# Mutating an antibody Fv against the venom peptide HsVx1

The target is HsVx1 isoform X2, a venom peptide from the pharaoh ant, Monomorium pharaonis; the sequence used may cover just one domain. The site is a patch of strands and loops presenting hydrophobic, polar and charged side chains.

Target sequence: MKSYVYAILFLVYGLAHFATQVQGNCQWGEQIISVGSYNLLSCKLLTCHLGGITTVKECPSLTCSTDEVFVGYTNNAGSEFPDCCPQALCRKRN

Starting Fv: VH: QVQLPESGPRLVKPSETLSLTCSVSGESISNNLYAWTWIRQHPGKGLEWIGNIHNNGHTYYSPSLKTRLTISIDTSKNQFYLRLNSATAADTAVYYCARIRVLILGPGRYATLMDVWGQGTTVTVSS VL: DIVMTQSPLSLPVTPGEPASISCRSSQSLVDDDGDNYLDWYLQKPGQSPQLLIYLASNRASGVPDRFSGSGSGTYFTLKISRVEAEDVGVYYCMQDDGALPTFGQGTKVEIK

Predicted structure:
Amino acid sequence: MKSYVYAILFLVYGLAHFATQVQGNCQWGEQIISVGSYNLLSCKLLTCHLGGITTVKECPSLTCSTDEVFVGYTNNAGSEFPDCCPQALCRKRN
Amino acid sequence: QVQLPESGPRLVKPSETLSLTCSVSGESISNNLYAWTWIRQHPGKGLEWIGNIHNNGHTYYSPSLKTRLTISIDTSKNQFYLRLNSATAADTAVYYCARIRVLILGPGRYATLMDVWGQGTTVTVSS
Amino acid sequence: DIVMTQSPLSLPVTPGEPASISCRSSQSLVDDDGDNYLDWYLQKPGQSPQLLIYLASNRASGVPDRFSGSGSGTYFTLKISRVEAEDVGVYYCMQDDGALPTFGQGTKVEIK
Repeated sequence: MKSYVYAILFLVYGLAHFATQVQGNCQWGEQIISVGSYNLLSCKLLTCHLGGITTVKECPSLTCSTDEVFVGYTNNAGSEFPDCCPQALCRKRN
Repeated sequence: QVQLPESGPRLVKPSETLSLTCSVSGESISNNLYAWTWIRQHPGKGLEWIGNIHNNGHTYYSPSLKTRLTISIDTSKNQFYLRLNSATAADTAVYYCARIRVLILGPGRYATLMDVWGQGTTVTVSS
Repeated sequence: DIVMTQSPLSLPVTPGEPASISCRSSQSLVDDDGDNYLDWYLQKPGQSPQLLIYLASNRASGVPDRFSGSGSGTYFTLKISRVEAEDVGVYYCMQDDGALPTFGQGTKVEIK
């Protein structure tokens, strides 16, 4: 039991280490985070990609077309990205 | 090294607007690792949180100040600002700006820490 | 609002002795994953506050290991194993759920 467990832990450690090199961990300040997506404050989505590359998605700019009048924003506090993004409420002139 | 000097008028008359600037050096205010905050300390009293701002302009305000409060950011100047309208003597305090560091605890989980503070500026609201 | 209550409010100490400060919250600060959103700050005389402890028990960068934090839920403790002269100042606990931080009243630590 113990020797079998150590052999499994050694193999898992080796595979995890190799997978980490291939997939990459990402640096977030002083932290190391794994591949995946993380919701941040103010409705941003941090993604750690394979190869250790990070991206941050933000909500799109809020605009109305020239034929429309701006009448407000949606309130989506408490949701996760992208559902937390405010959207412009626009109304056609007439 | 990151520094956050506060600046603005030290004397404000009642009913006027209290306006302060936090100038960030040694770090980009656009860095997604961070958010930015204002805190104040009344004479002989403890600390009171005022509000936060993120690099995308989103703000969170103390409910007790929300109706008079505006926090704004100018990423091109590496600065963020405090405006508190209709000042009264109760707004007399030392005002601090601070950096909030965002820690990842897991998917959908994070912690926020005020890990760097400015030196503080005293604002007196008096006739 | 979450009310943070510190005890004692004043703590005279002799250098080399231990010190202990408590903090109680009016609501639980632990989340479903066991993390406690409680931080400790020190404001030395004439200085701005500095972060000491975050998430109840983690020392911030550069903070000496004589400082330790413990507790969970609604009751938290900051301990200094051997107080040094540079440790004088006002200690604040703070809850920070990312939306509405609130501070304790402060505990003034000073040399007897």

HC and LC denote the antibody's heavy and light chains, each numbered sequentially, and residues without a chain label belong to the target. All structures and binding effects here come from computer modelling, not experiment.

The starting contacts come from the HC. CDR-H1 reaches Trp28, Gly29 and Lys44, CDR-H2 lies along Leu41, Ser42 and Lys44, and CDR-H3 meets Glu30 and a hydrophobic patch around Trp28. Each candidate is compared with the parent, meaning the best design so far.

## HC Leu33→Phe/Tyr60→Gln/Ile104→Tyr

HC Leu33 rests on Trp28 and Gly29, and HC Tyr60 grazes Ser42. HC Ile104 sits against Trp28, Ile33, Tyr38 and Leu40, with a backbone hydrogen bond to Gln31.

The candidate comes out behind in the prediction. It has no reliable pose, and the loss cannot be assigned to any one mutation.

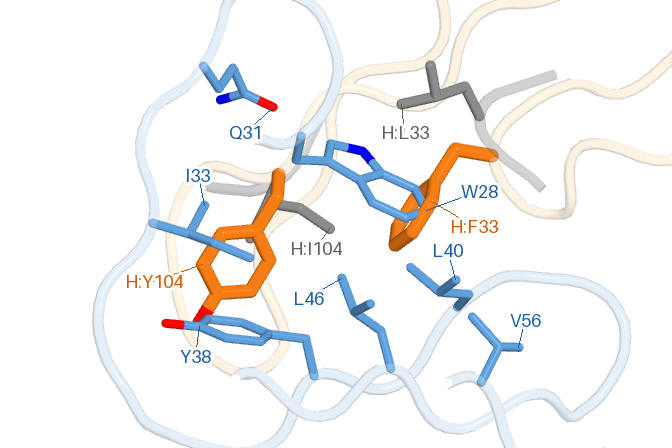
HC Ile104→Tyr and Leu33→Phe overlaid on the parent's pose near Trp28 and Tyr38, with old side chains gray, new ones orange and target residues blue. Throughout, dashed lines are the polar contacts of just the one model drawn; the text counts only contacts that most of the models share.

## HC Leu33→Thr/Asn55→Val/Leu103→Asn

HC Leu33 covers Trp28 and Gly29, HC Asn55 hydrogen-bonds to Lys44, and HC Leu103 leans on Gln31.

Together the mutations are predicted to weaken binding, and the placement becomes uncertain. Trading both leucines for polar residues while removing a hydrogen-bonding group could cost contacts at any of these positions.

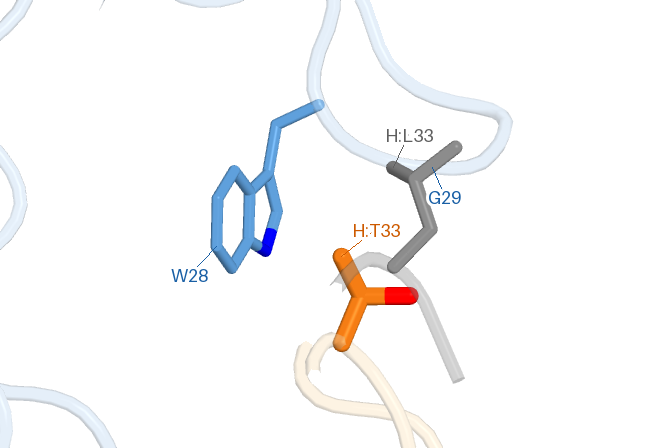
HC Leu33→Thr beside Trp28 and Gly29.

## HC His58→Tyr

HC His58, in CDR-H2, touches Ser42 and hydrogen-bonds to its backbone.

The result is a predicted gain, and this candidate becomes the parent. The tyrosine gives up that bond but contacts both Ser42 and Cys43. As the pose shifts, HC Tyr60 bonds to the Leu41 backbone, HC Asn32 trades Val56 for Trp28, and HC Val102 loses its backbone bond to Trp28. The larger ring probably seats this loop better.

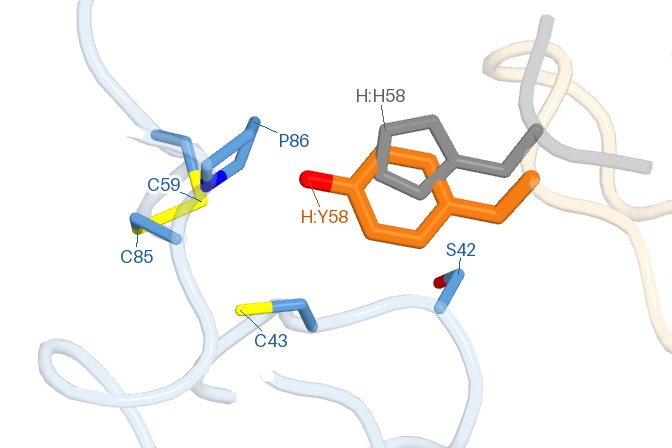
HC His58→Tyr with Ser42, Cys43 and Pro86.

## HC Asn55→Ala/Arg101→Thr/Ile104→Pro

HC Asn55 bonds to Lys44, HC Arg101 forms a salt bridge with Glu30, and HC Ile104 contacts Trp28, Ile33, Tyr38 and the Gln31 backbone.

This is predicted to be very harmful, leaving no trustworthy pose. Alanine's side chain cannot hydrogen-bond, threonine has no charge, and proline lacks a backbone NH, so any of them could contribute.

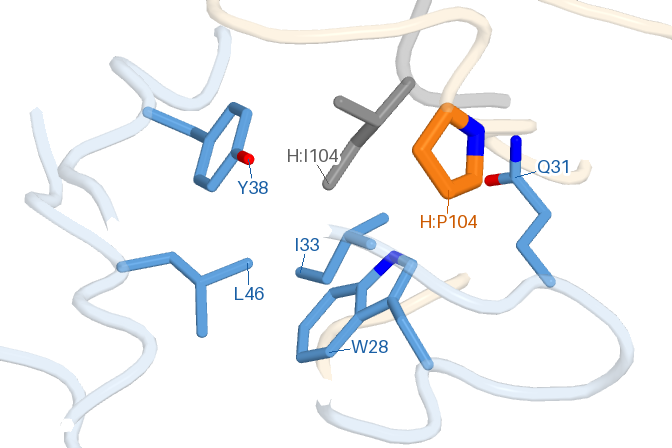
HC Ile104→Pro overlaid on the parent's pose among Trp28, Gln31, Ile33 and Tyr38.

## HC Asn55→His

Here only HC Asn55, the CDR-H2 hydrogen-bond partner of Lys44, changes.

By the score, histidine is inferior, and the complex is not placed with confidence. A bulkier ring may be unable to meet the lysine as the compact amide does.

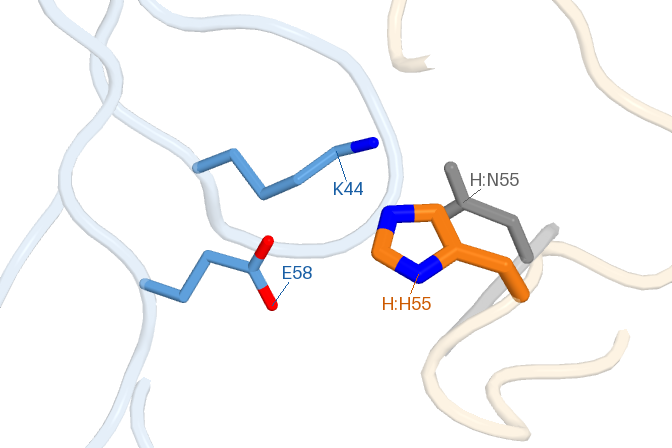
HC Asn55→His near Lys44 and Glu58.

## HC Asn32→His

HC Asn32, in CDR-H1, touches Trp28 and hydrogen-bonds to Lys44.

The swap is predicted to be harmless but no improvement, so the parent stays. Histidine keeps the bond and lies against Lys44 and Val56. The shifted pose adds bonds from HC His54 to Ser42 and from the HC Val102 backbone to Trp28, but loses the Glu30 salt bridge and HC Tyr60's bond to Leu41. These changes seem to cancel.

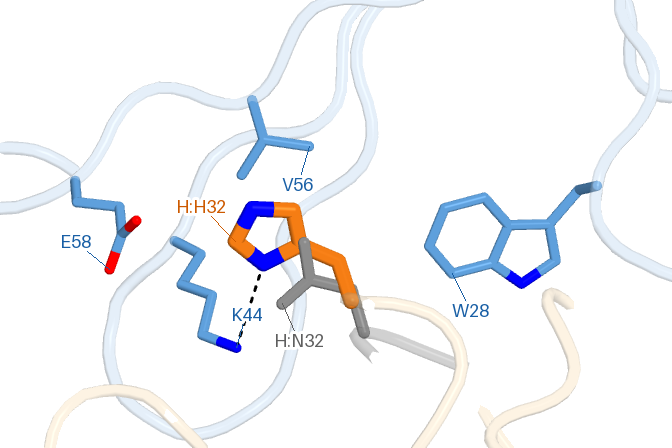
HC Asn32→His with Trp28, Lys44 and Val56.

## HC Ile104→Ser

HC Ile104 nestles among Trp28, Ile33 and Tyr38 while its backbone bonds to Gln31.

A large predicted loss follows, with no dependable pose. Serine could still make the backbone bond, so the likely cause is the missing hydrophobic side chain: a small hydroxyl group covers this patch poorly.

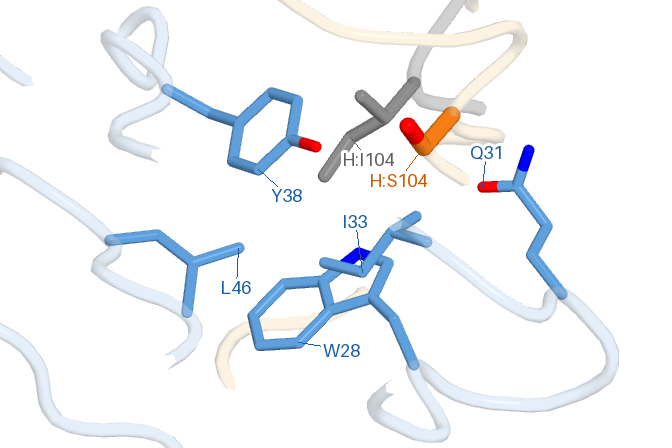
HC Ile104→Ser overlaid on the parent's pose near Trp28, Ile33 and Tyr38.

## HC Leu33→Tyr

HC Leu33 lies over Trp28 and Gly29.

Tyrosine is predicted to strengthen binding and is carried forward. It keeps both partners, and a shift in pose lets HC Tyr58 hydrogen-bond to the Cys84 backbone. A flat ring plausibly suits the surface formed by tryptophan and glycine. The earlier phenylalanine came with other mutations, so it cannot tell us whether the hydroxyl matters.

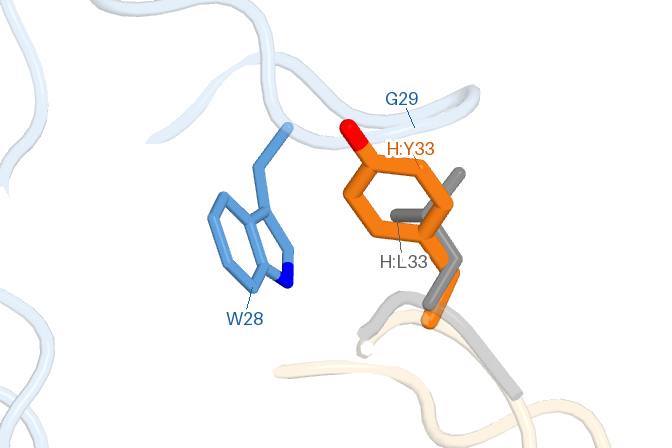
HC Leu33→Tyr against Trp28 and Gly29.

## HC Arg101→Lys

HC Arg101 supplies the CDR-H3 salt bridge to Glu30.

The prediction is essentially unchanged, and arginine stays. Lysine preserves the bridge, while HC Tyr58 picks up Pro86. Either positive side chain appears to serve.

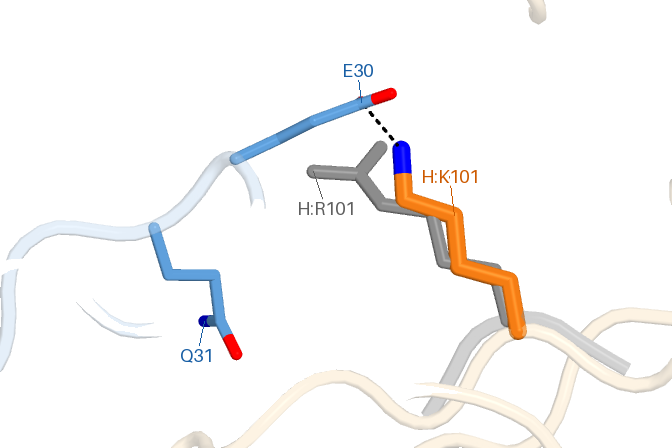
HC Arg101→Lys beside Glu30 and Gln31.

## HC His54→Tyr/Asn55→Glu/Ile104→Tyr

HC His54 contacts Leu41 and Ser42, HC Asn55 bonds to Lys44, and HC Ile104 occupies the patch at Trp28, Ile33 and Tyr38.

This combination falls behind the parent in the prediction. HC Tyr54 keeps the histidine's partners, and HC Glu55 bonds to Ser42 and forms a salt bridge with Lys44. HC Tyr104 retains Trp28, Tyr38 and the backbone bond, and reaches Gln31 and Leu40, but leaves Ile33.

The pose moves, breaking the hydrogen bonds from HC Asn32 to Lys44, HC Tyr58 to Cys84 and HC Tyr60 to Leu41. Those losses may outweigh the new contacts, though no single mutation can be blamed.

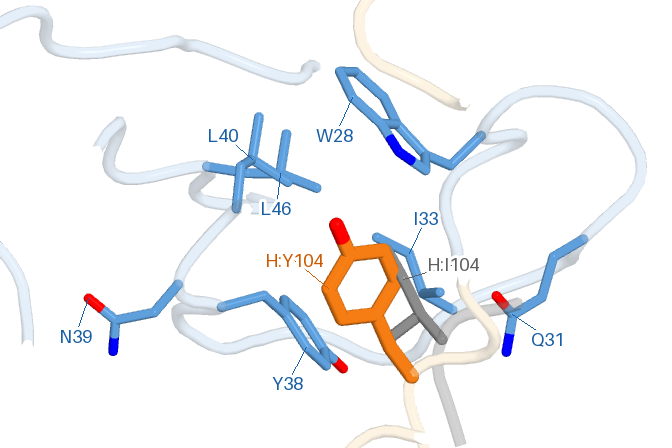
HC Ile104→Tyr among Trp28, Gln31, Ile33, Tyr38 and Leu40.

## HC Tyr33→Arg

The HC Tyr33 ring sits on Trp28 and Gly29.

Arginine is predicted to weaken binding sharply, and the model finds no convincing pose. A flexible, charged chain is probably a poor fit where leucine and tyrosine both offer nonpolar surface.

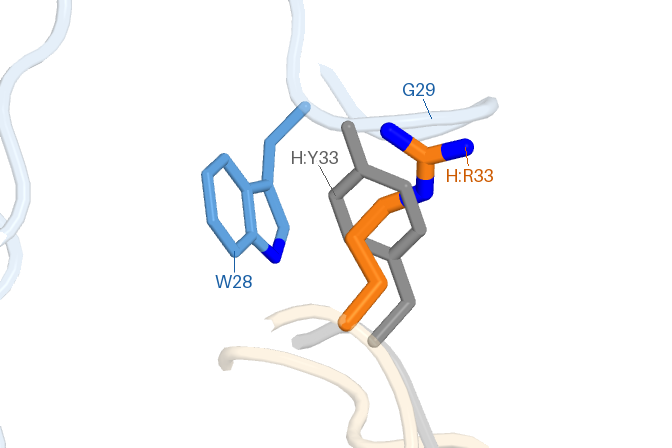
HC Tyr33→Arg near Trp28 and Gly29.

## HC Tyr58→Asn

HC Tyr58 contacts Ser42 and Cys43 and hydrogen-bonds to the Cys84 backbone.

This candidate is far inferior by the score, and its placement is unresolved. Asparagine likely lacks both the ring surface of histidine or tyrosine and the reach to bond with Cys84.

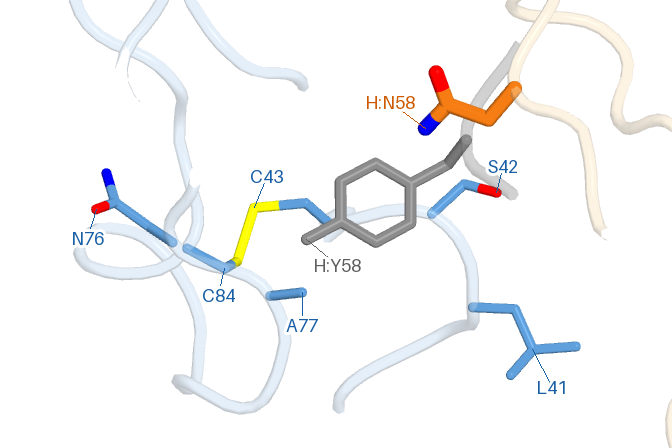
HC Tyr58→Asn with Ser42, Cys43, Ala77 and Cys84.

## HC Asn55→Asp

HC Asn55 still makes its neutral hydrogen bond to Lys44.

Aspartate comes out ahead in the prediction and joins the parent. The bond becomes a salt bridge, while HC Tyr58 gains Asn75 and HC Tyr60 gains Ala77. Adding a complementary charge with almost no change in shape is the probable advantage. Glutamate also made the bridge, but its accompanying mutations prevent a fair comparison.

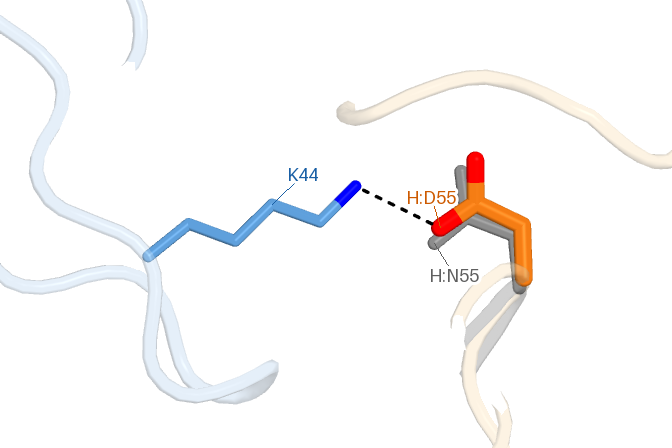
HC Asn55→Asp facing Lys44.

## HC Leu103→Glu

HC Leu103, in CDR-H3, rests against Gln31.

The mutation is predicted to be harmful. Glutamate only brushes Gln31, and HC Tyr58 loses Asn75. The new charge finds no partner, which may explain the loss, though these small contact changes do not settle it.

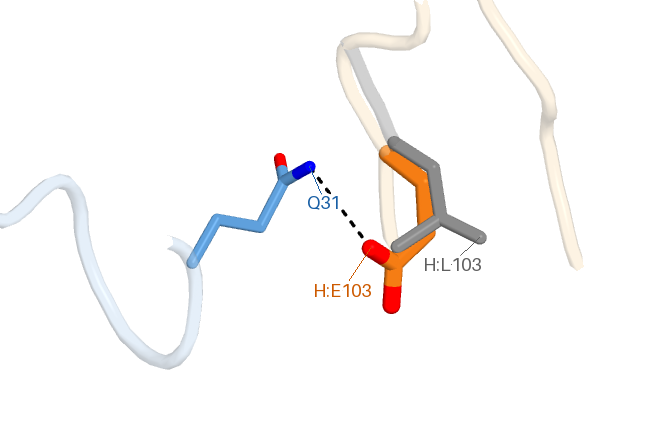
HC Leu103→Glu beside Gln31.

## HC His54→Tyr/Ile100→Val/Thr112→Asn

HC His54 lies against Leu41 and Ser42. In CDR-H3, HC Ile100 has no consistent target contact and HC Thr112 just skims Leu41.

The set gives a predicted gain and becomes the parent. Each new residue contacts much the same surface as the old one, while HC Tyr58 loses Asn75, HC Leu103 loses Gln31 and HC Tyr110 loses its packing against Asn39. The contacts do not explain the gain, and no mutation can be credited alone.

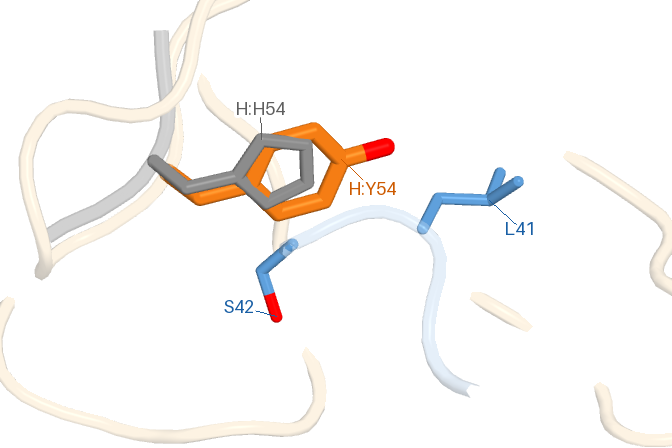
HC His54→Tyr against Leu41 and Ser42.

## HC Tyr60→Asp

HC Tyr60 hydrogen-bonds to the Leu41 backbone and contacts Leu41 and Ala77.

Aspartate brings a predicted loss and is not kept. It makes no lasting target contact, and HC Tyr58 also loses its packing and hydrogen bond with Ala77. The short acid probably cannot span the gap, and the original ring may help position its neighbor.

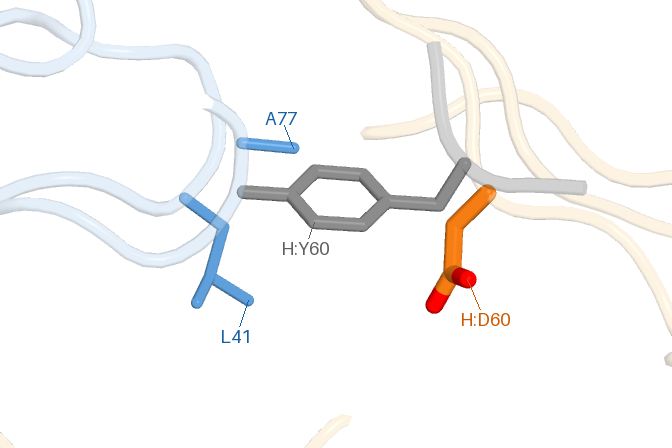
HC Tyr60→Asp near Leu41 and Ala77.

## The resulting design and what the target favors

The best design carries HC Leu33→Tyr/His54→Tyr/Asn55→Asp/His58→Tyr/Ile100→Val/Thr112→Asn, with the LC unchanged. It comes out far ahead of the start in the prediction, although the modelled interface is only moderately confident.

Final Fv: VH: QVQLPESGPRLVKPSETLSLTCSVSGESISNNYYAWTWIRQHPGKGLEWIGNIYDNGYTYYSPSLKTRLTISIDTSKNQFYLRLNSATAADTAVYYCARVRVLILGPGRYANLMDVWGQGTTVTVSS VL: DIVMTQSPLSLPVTPGEPASISCRSSQSLVDDDGDNYLDWYLQKPGQSPQLLIYLASNRASGVPDRFSGSGSGTYFTLKISRVEAEDVGVYYCMQDDGALPTFGQGTKVEIK

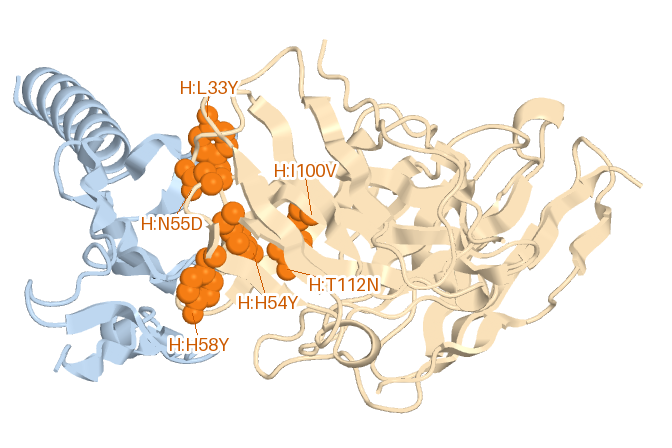
The final complex, with the target pale blue, the Fv pale orange and the mutated side chains as orange spheres.

The predictions favor hydrophobic cover around Trp28, with isoleucine at HC 104 against Trp28, Ile33 and Tyr38, and tyrosine at HC 33 over Trp28 and Gly29. They also favor tyrosines at HC 58 and 60, whose rings pack around Leu41, Ser42, Cys43, Ala77 and Pro86 and which hydrogen-bond to the target backbone. Tyrosine at HC 54 is compatible, but its own contribution is unknown.

Charge is favored where it has a partner: aspartate at HC 55 for Lys44, and arginine or lysine at HC 101 for Glu30. HC 32 accepts asparagine or histidine, either of which bonds to Lys44.

The predictions argue against short polar or acidic residues at HC 58, 60 and 104, arginine at HC 33, histidine at HC 55 and glutamate at HC 103.